The target is the nitroimidazole reductase NimA from Actinomycetes, a member of the pyridoxamine 5'-phosphate oxidase superfamily; the sequence shown may be one domain of it.

Target sequence: MLEPIELSREESESLLRLGVVGRVAVTTPDGPYIVPVNYSVVDDAVVLRTTPYSVLGRHGRDAVVAFEVDQLDQDQHHGWSVLARGRAEAVTDPEELERIESSCPPQPWASGNRPLFLRIAWTEVTGRKLGRGWDPKAEMPYQRRLDT

Starting binder, the first baseline: MTIEELKQEFIEIFEDISAGNSAGAARKAARVARFLEAYVESASKEELERGLDRVLHALEEAYAPFMYDEDAAEFVDSAEESIHNLFQEALEQ

Here is the predicted structure of the unmutated complex.
Amino acid sequence: MLEPIELSREESESLLRLGVVGRVAVTTPDGPYIVPVNYSVVDDAVVLRTTPYSVLGRHGRDAVVAFEVDQLDQDQHHGWSVLARGRAEAVTDPEELERIESSCPPQPWASGNRPLFLRIAWTEVTGRKLGRGWDPKAEMPYQRRLDT
Amino acid sequence: MTIEELKQEFIEIFEDISAGNSAGAARKAARVARFLEAYVESASKEELERGLDRVLHALEEAYAPFMYDEDAAEFVDSAEESIHNLFQEALEQ
């Protein structure tokens, strides 16, 4: 029986830091939209890159958004998901931009065509896992690589 | 072509890009551009605002499976800018 198990806030935040691709839900005049993004976590916030012209660039500034990331391992019948909610803001402070770019920028393999950094400082985070007797942090099939 | 058909057109563009079919991608992109140019000429202000977000979302949703592909990333970023500018020029009237 695969009933969801609620993760602690600490466990949920740890999983957020390990993900690479997630989804942002943003409210627009045409209703809500879900936008897939590459992301990283810097200073207890989700950071992503986009253009000023995208749905997220147009509506994800000075707005409350939801962010979701998950991973499913079909062979192990394991899975987890984390949902975060908070205010998204453009990053305009040059010192903050430099810190993001020098530490863990959200740029897996697509290069610098997206000059707008958005930052989601979450105030709400919840997580769930499927399957008993395993630790998603210890047993994830892949994790964000640390170069140093 | 309708707004609702755009997502499928974008998917086919990204498939052409991923397969190295530059000519196919360019033909489909030109077809989409002509449709959007005609659309903005006849749309109301409210239709332009909602339509912009709808078109951008269709593009971004079609792009999602190709997020690992550098040429696809370049196309989506350029297309977002072009589409945005087209709609904004119409809105500024």
């Amino acid at each position: 029986m695969l009933e969801p198990i609620e993760l602690s806030r600490e466990e949920s935040e740890s999983l957020l830091r390990l993900g690479v691709v997630g989804r942002v839900a943003v409210t627009t005049p045409d209703g809500p939209y879900i936008v897939p993004v590459n992301y990283s976590v810097v200073d207890d916030a989700v950071v992503l890159r986009t253009t000023p012209y995208s749905v997220l660039g147009r509506h994800g500034r000075d707005a409350v958004v939801a962010f979701e990331v998950d991973q499913l391992d079909q062979d192990q019948h394991h899975g987890w998901s984390v949902l975060a909610r908070g205010r998204a803001e453009a990053v305009t402070d040059p010192e903050e931009l430099e810190r993001i770019e020098s530490s863990c920028p959200p740029q897996p393999w697509a290069s610098g065509n997206r000059p707008l950094f958005l930052r989601i400082a979450w105030t709400e985070v919840t997580g769930r896992k499927l399957g008993r007797g395993w630790d998603p942090k210890a047993e994830m099939p892949y994790q964000r690589r640390l170069d140093t | 072509m309708t707004i609702e058909e755009l997502k499928q057109e974008f998917i086919e563009i990204f498939e052409d890009i991923s397969a190295g079919n530059s000519a196919g991608a360019a033909r489909k992109a030109a077809r989409v551009a002509r449709f959007l140019e005609a659309y903005v000429e006849s749309a109301s202000k409210e239709e332009l605002e909602r339509g912009l977000d709808r078109v951008l979302h269709a593009l971004e949703e079609a792009y999602a499976p190709f997020m690992y592909d550098e040429d696809a990333a370049e196309f989506v970023d350029s297309a977002e800018e072009s589409i945005h500018n087209l709609f904004q020029e119409a809105l500024e009237q």

All structures and binding effects described here are computed predictions; none has been measured.

## L52M + Y68E + D77Q

Position 52 lies in the binder's helix 3, 68 in the loop after it, and 77 in helix 4. How does this variant compare with the starting design?

Prediction: L52M + Y68E + D77Q is predicted to improve binding, and it becomes the baseline. Met52 packs against target Arg58, as Leu52 did. Tyr68 had packed on Trp109, while Glu68 only grazes Pro108. Asp77 gives up a salt bridge with Arg114, and Gln77 instead hydrogen-bonds to Asn113 and packs on Thr51 and Trp109. Probably an uncharged polar side chain suits position 77, but the three changes are not separated.

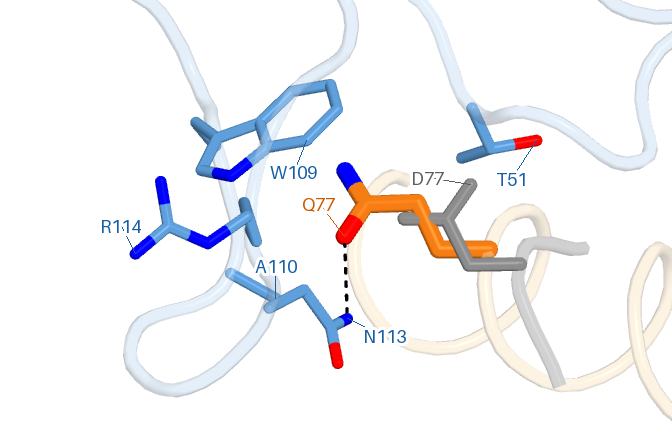
Close-up of D77Q, with the old side chain in gray, the new one in orange and target residues Thr51, Trp109, Ala110, Asn113 and Arg114 in blue. Only one of the repeated predictions is pictured each time, with dashes for its possible hydrogen bonds; a bond that most other predictions lack is treated as absent in the text.

## E60W + Q77F

Both changes, one in helix 3 and one in helix 4, introduce large aromatic side chains. Does the interface accept them?

Prediction: E60W + Q77F brings a large predicted loss, so the baseline stands. In the baseline, Glu60 packs on target Ser54 and Val55 and its side chain hydrogen-bonds to the backbone of Val55; Gln77 holds Asn113. The variant's complex is not modelled with confidence, so its new contacts cannot be read. One likely factor is that the side chain of Phe77 cannot form a hydrogen bond, though Trp60 may matter as much.

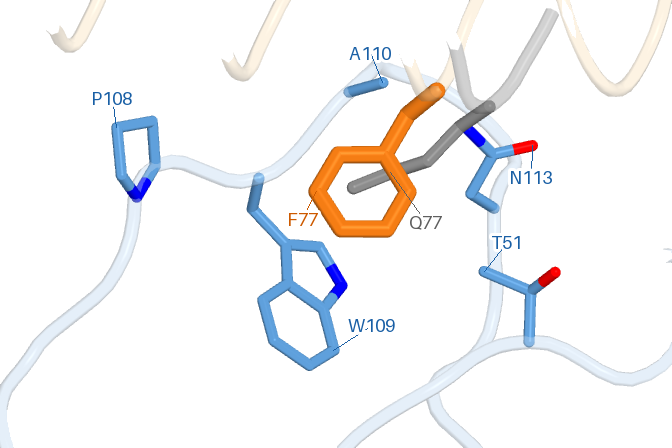
Close-up of Q77F, with target residues Thr51, Pro108, Trp109, Ala110 and Asn113.

## L56M + Y63R

Both positions are in helix 3. What happens when Leu56 becomes Met and Tyr63 becomes Arg?

Prediction: With L56M + Y63R, predicted binding is improved, and this variant is the new baseline. Leu56 only skims the target, whereas Met56 packs on Tyr53. Tyr63 has no steady partner in the old baseline; Arg63 hydrogen-bonds to Asn38. Nearby, Met67 also gains packing on Val21 and a hydrogen bond from its own backbone to Asn38. The polar Arg63 plausibly suits its polar neighbor, but the gain belongs to the pair.

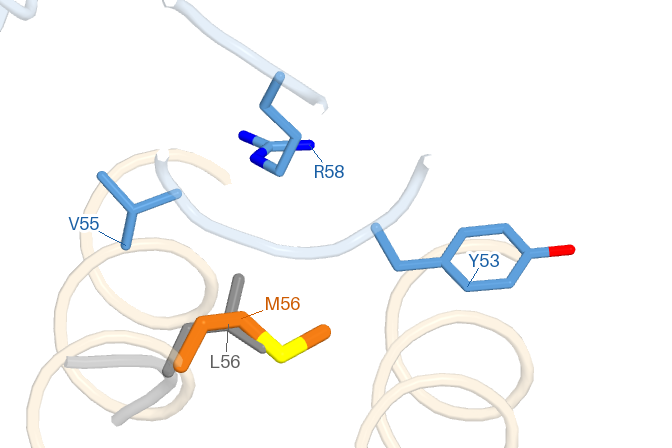
Close-up of L56M, with target residues Tyr53, Val55 and Arg58.

## R54Y + Q77S

Here a charged helix 3 residue becomes aromatic, and Gln77 in helix 4 is shortened to Ser. Is either position forgiving?

Prediction: R54Y + Q77S is predicted to impair binding severely; the baseline is kept. Arg54 makes only slight contact with target Asp30 and Tyr33, and Tyr54 still brushes Tyr33. Gln77 packs on Thr51, while the smaller Ser77 just grazes Thr51 and Gly112. Glu74 even gains hydrogen bonds to Ser111. These modest shifts do not account for so large a loss.

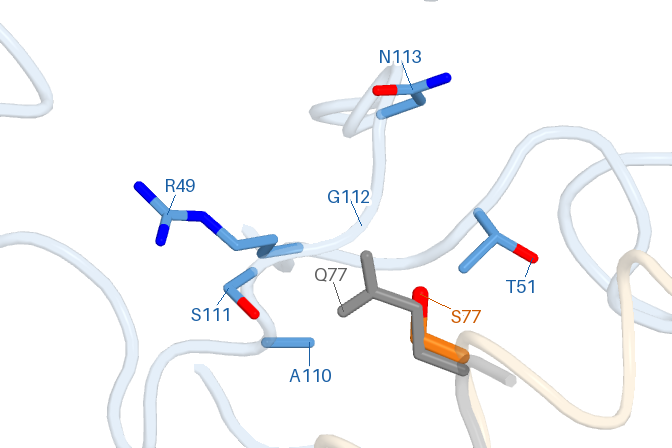
Close-up of Q77S, with target residues Arg49, Thr51, Ala110, Ser111, Gly112 and Asn113.

## H57N + M67F

His57 is in helix 3 and Met67 in the loop that follows. Can Asn and Phe take their places?

Prediction: H57N + M67F produces a large predicted loss, and the baseline does not change. His57 packs on target Tyr33 and its side chain hydrogen-bonds to the backbone of Ile34. Met67 packs among Val21, Pro36, Val37 and Asn38, and its backbone bonds to Asn38. No reliable arrangement is modelled for the variant. Phe67 is hydrophobic like Met, so lost hydrophobicity there is an unlikely cause; its rigid ring may fit poorly.

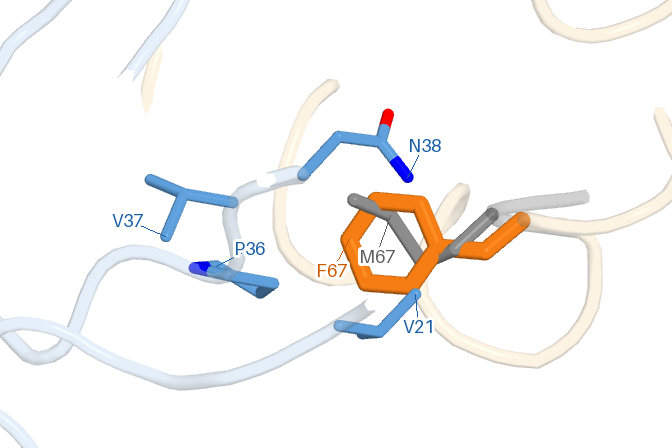
Close-up of M67F, with target residues Val21, Pro36, Val37 and Asn38.

## E61Q + E80F + E81K

Three glutamates change, one in helix 3 and two in helix 4. Does the target need them?

Prediction: Predicted binding is greatly reduced by E61Q + E80F + E81K, leaving the baseline in place. Glu61 hardly meets the target, touching Pro36 lightly. Glu80 hydrogen-bonds to Thr51 and packs on Ser54, and Glu81 packs on Tyr53. The new complex is too uncertain to interpret. Phe80 cannot replace the side-chain hydrogen bond, which may contribute, but the trial does not isolate it.

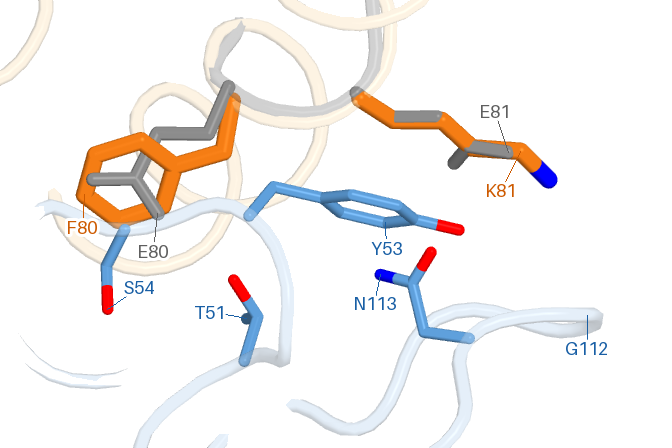
Close-up of E81K and E80F, with target residues Thr51, Tyr53, Ser54, Gly112 and Asn113.

## D53E + E68G + E70P

Asp53 in helix 3 grows by one carbon, while Glu68 in the loop and Glu70 in helix 4 lose their acidic side chains. What is the result?

Prediction: D53E + E68G + E70P is predicted to impair binding by a large margin, so the baseline remains. Asp53 has a salt bridge with target Arg58 and a hydrogen bond to His59, and packs on His59. Glu68 touches several residues lightly, and Glu70 packs on Pro108. The variant yields no dependable model. Glu53 keeps the negative charge, so if this change contributes, size is the likelier reason.

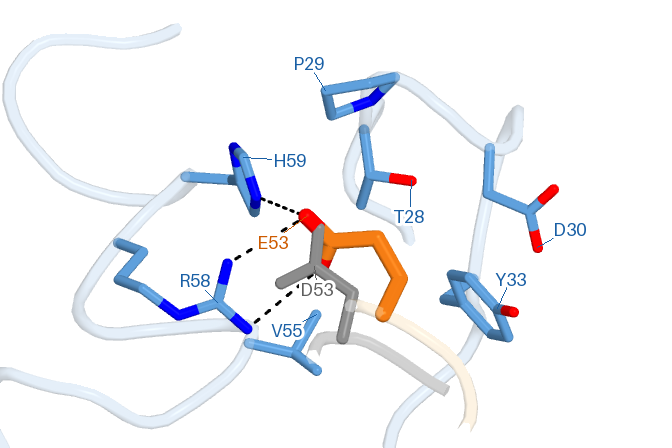
Close-up of D53E, with target residues Thr28, Pro29, Asp30, Tyr33, Val55, Arg58 and His59.

## E49D + R54K

Both helix 3 changes preserve charge while altering side-chain size. Does that make a difference?

Prediction: For E49D + R54K, predicted binding is essentially unchanged, and the baseline is retained. Glu49 forms a salt bridge with target Arg58; the shorter Asp49 only brushes it. Lys54, like Arg54, lightly touches Asp30 and Tyr33. The salt bridge from position 49 therefore appears dispensable, unless the change at 54 offsets its loss.

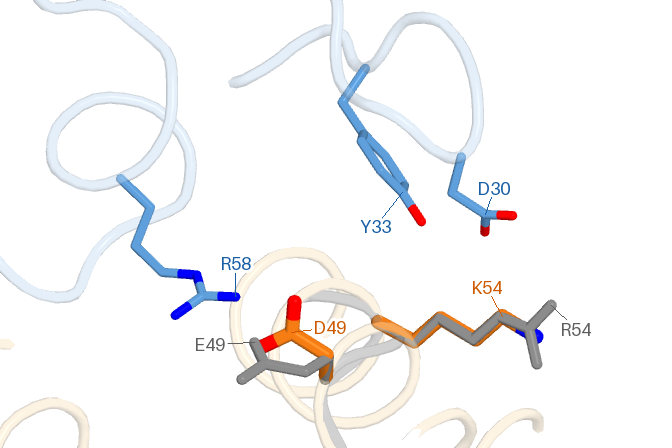
Close-up of R54K and E49D, with target residues Asp30, Tyr33 and Arg58.

## M56L + M67Q

Leu returns at helix 3 position 56, and the loop's Met67 becomes polar. How does the variant fare?

Prediction: There is a large predicted loss with M56L + M67Q, and the baseline holds. Met56 packs on target Tyr53. Met67 packs on Val21, Pro36, Val37 and Asn38, with a backbone hydrogen bond to Asn38. The variant's own contacts cannot be trusted. Polar Gln67 is probably a poor match for the largely hydrophobic surroundings, but M56L could share the blame.

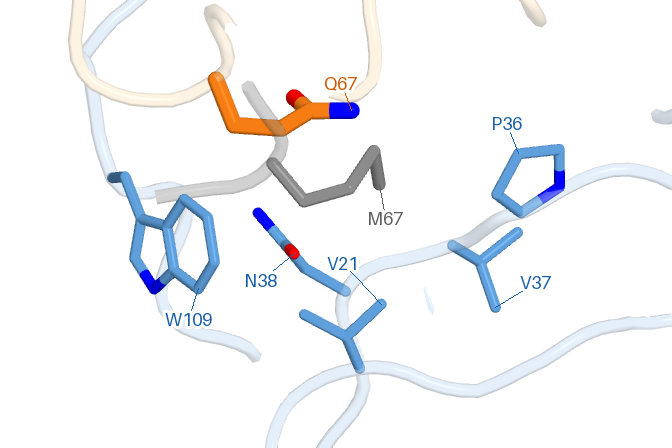
Close-up of M67Q, with target residues Val21, Pro36, Val37, Asn38 and Trp109.

## E49Y + M56L + E68P

Two helix 3 positions and one loop position change together. Is this combination tolerated?

Prediction: E49Y + M56L + E68P is predicted to impair binding strongly, and the baseline carries on. Glu49 has its salt bridge with target Arg58, Met56 packs on Tyr53, and Glu68 makes light contact with Val20, Val21, Pro108 and Tyr142. No confident model shows what replaces them. Since E49D also gives up the salt bridge without a predicted penalty, that loss alone is a weak explanation; the bulk of Tyr49 is one possibility among three changes.

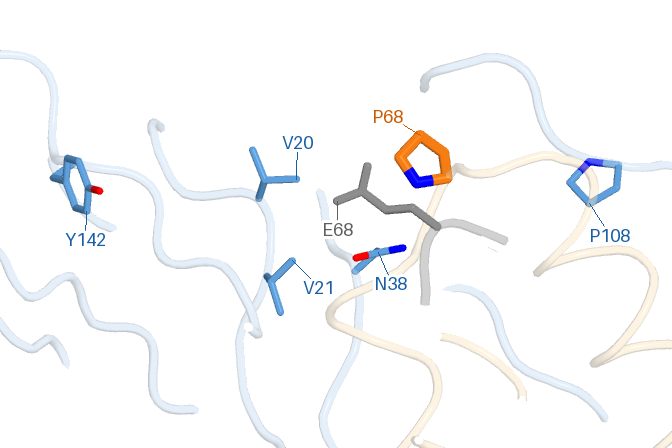
Close-up of E68P, with target residues Val20, Val21, Asn38, Pro108 and Tyr142.

## R50K + A73W + H84F

Position 50 is in helix 3, and 73 and 84 are in helix 4. What do a new Lys, Trp and Phe do?

Prediction: R50K + A73W + H84F gives a predicted gain and becomes the baseline. Ala73 barely reaches target Pro108, but Trp73 packs on Arg49, Thr50, Thr51 and Pro115. Lys50 packs on Asp30, which Arg50 only grazed, and Phe84 keeps the packing on Tyr53 while adding Arg58. Glu70 also gains a salt bridge with Arg49. The much larger Trp73 likely helps by covering more of the target, though the credit is shared.

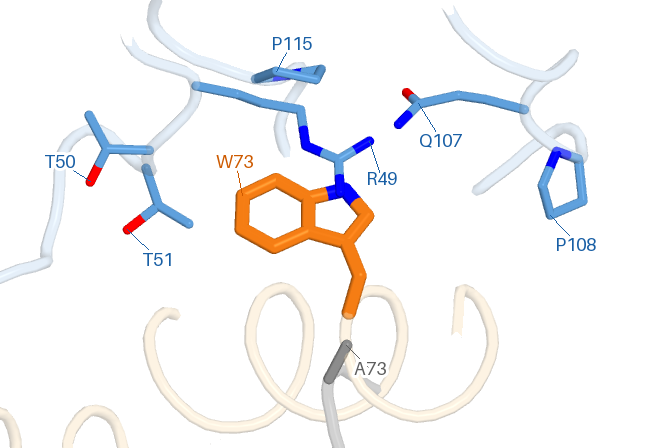
Close-up of A73W, with target residues Arg49, Thr50, Thr51, Gln107, Pro108 and Pro115.

## D53E + M67Q + W73A

One change falls in helix 3, one in the loop and one in helix 4. Can the interface absorb all three?

Prediction: D53E + M67Q + W73A causes a large predicted loss; the baseline stays put. Asp53 packs on target Tyr33 and His59, pairs with Arg58 and hydrogen-bonds to His59. Met67 packs on Val21, Pro36 and Val37, and Trp73 covers Arg49, Thr50, Thr51 and Pro115. The variant is not confidently placed. Ala73 is too small to replace Trp's packing, a probable but not isolated contribution.

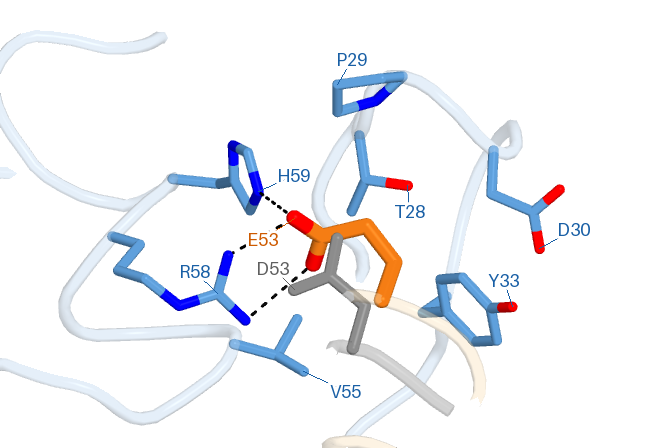
Close-up of D53E, with target residues Thr28, Pro29, Asp30, Tyr33, Val55, Arg58 and His59.

## K50R + R63T + E81K

Lys50 and Arg63 in helix 3 and Glu81 in helix 4 all change. Which way does the prediction move?

Prediction: With K50R + R63T + E81K, predicted binding is much reduced, and the baseline survives. Arg50 actually gains a salt bridge with target Asp30 and a hydrogen bond to the backbone of Pro29. Lys81 still packs on Tyr53. Thr63, however, has no steady contact where Arg63 bonded to Asn38, and the backbone bond from Met67 to Asn38 disappears too. Thr63 is probably too short to replace Arg, but the charge reversal at 81 is not ruled out.

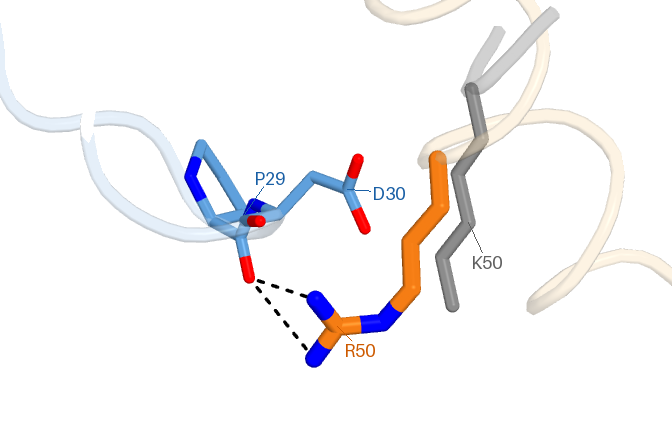
Close-up of K50R, with target residues Pro29 and Asp30.

## H57F + M67Q + W73A

His57 in helix 3 becomes Phe, alongside changes in the loop and helix 4. Is the binding mode preserved?

Prediction: H57F + M67Q + W73A is predicted to impair binding heavily, so the baseline persists. The binder shifts on the target. Phe57 packs on Tyr33 and Val35 but loses the side-chain bond to the backbone of Ile34, which Phe cannot make. Gln67 finds no steady partner, and Ala73 only brushes Trp109. Arg63 and Glu70 also lose their contacts with Asn38 and Arg49. No single change can be held responsible.

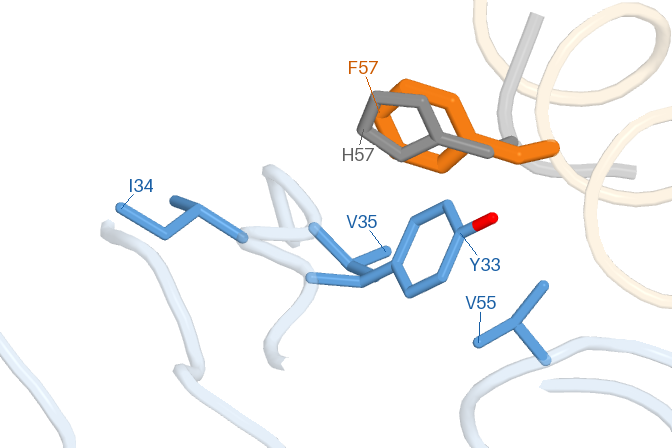
Close-up of H57F, with target residues Tyr33, Ile34, Val35 and Val55.

## K50S + E68R + E81D

Lys50 in helix 3 is shortened, Glu68 in the loop reverses charge, and Glu81 in helix 4 loses one carbon. What follows?

Prediction: K50S + E68R + E81D leaves predicted binding about level, and the baseline is not replaced. Ser50 merely grazes target Asp30. Arg68 packs on Arg144, with which Glu68 formed a salt bridge, and Asp81 still packs on Tyr53. The contacts at 50 and 68 therefore seem replaceable, although new ones, including a hydrogen bond from Glu80 to the backbone of Ser54, may compensate.

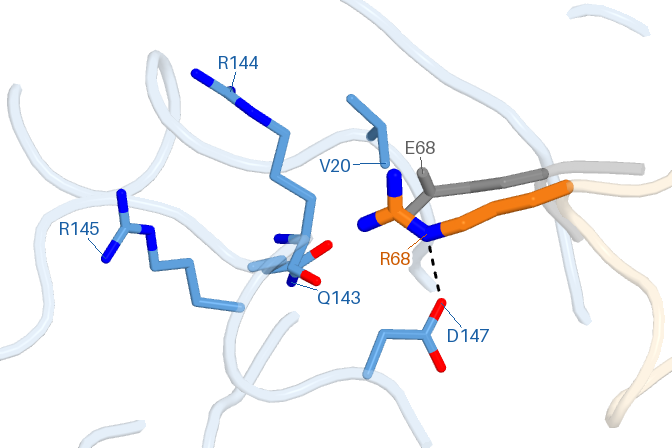
Close-up of E68R, with target residues Val20, Gln143, Arg144, Arg145 and Asp147.

## E60Y + E70N

Glu60 in helix 3 becomes aromatic, and Glu70 in helix 4 becomes neutral. Is the balance favorable?

Prediction: E60Y + E70N results in a large predicted loss, and the baseline is unchanged. Tyr60 retains the hydrogen bond to the backbone of target Val55 and packs on Val35 and Val55. Asn70 loses the salt bridge with Arg49 and the packing on Pro105, barely touching Gln107. Loss of negative charge opposite Arg49 is a plausible factor, but Tyr60's role remains open.

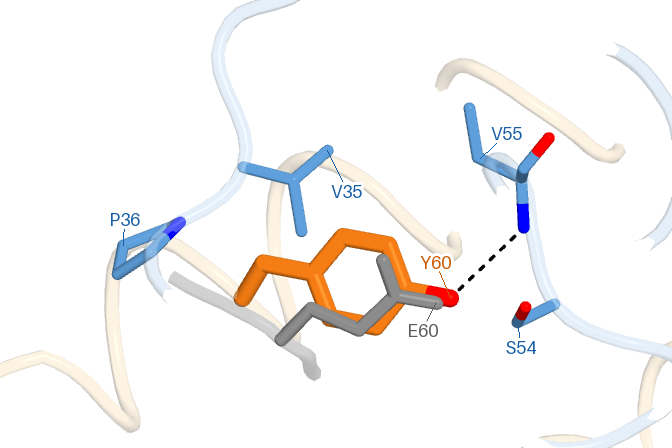
Close-up of E60Y, with target residues Val35, Pro36, Ser54 and Val55.

## What this target wants from a binder

The overall best is the R50K + A73W + H84F variant, which also carries the changes from the two earlier gains. Its predicted improvement over the starting design is large.

Final design: MTIEELKQEFIEIFEDISAGNSAGAARKAARVARFLEAYVESASKEELEKGMDRVMHALEEARAPFMEDEDAWEFVQSAEESIFNLFQEALEQ

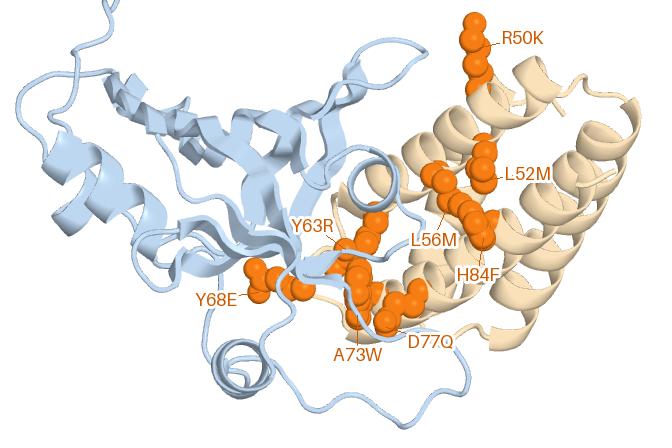
The whole final complex, with the target in pale blue, the binder in pale orange and side chains that differ from the start as orange spheres.

The predictions favor a mixed interface. In helix 3, they favor keeping Asp53 for Arg58 and His59, His57 for Tyr33 and the backbone of Ile34, and Glu60 beside Ser54 and Val55. Met56 and the long, polar Arg63 accompany gains, while M56L and R63T appear only in losing variants. In the loop, Met67 suits the hydrophobic patch of Val21, Pro36 and Val37; both Gln and Phe there accompany large losses.

In helix 4, a large aromatic at 73 is favored over Ala, and Gln77 over Phe or Ser. Acidic Glu70 faces Arg49, polar Glu80 bonds to Thr51, and Phe84 packs on Tyr53 and Arg58. Positions 49, 50, 54, 68 and 81 accept some substitutions, but not demonstrably any: E49Y, R54Y, E68G, E68P and E81K all occur in losing variants.

What to avoid, on these predictions, is a polar residue at 67, a small one at 73, or an aromatic at 60 or 77. Because every variant combines changes, these are leanings for each position, not proven individual effects.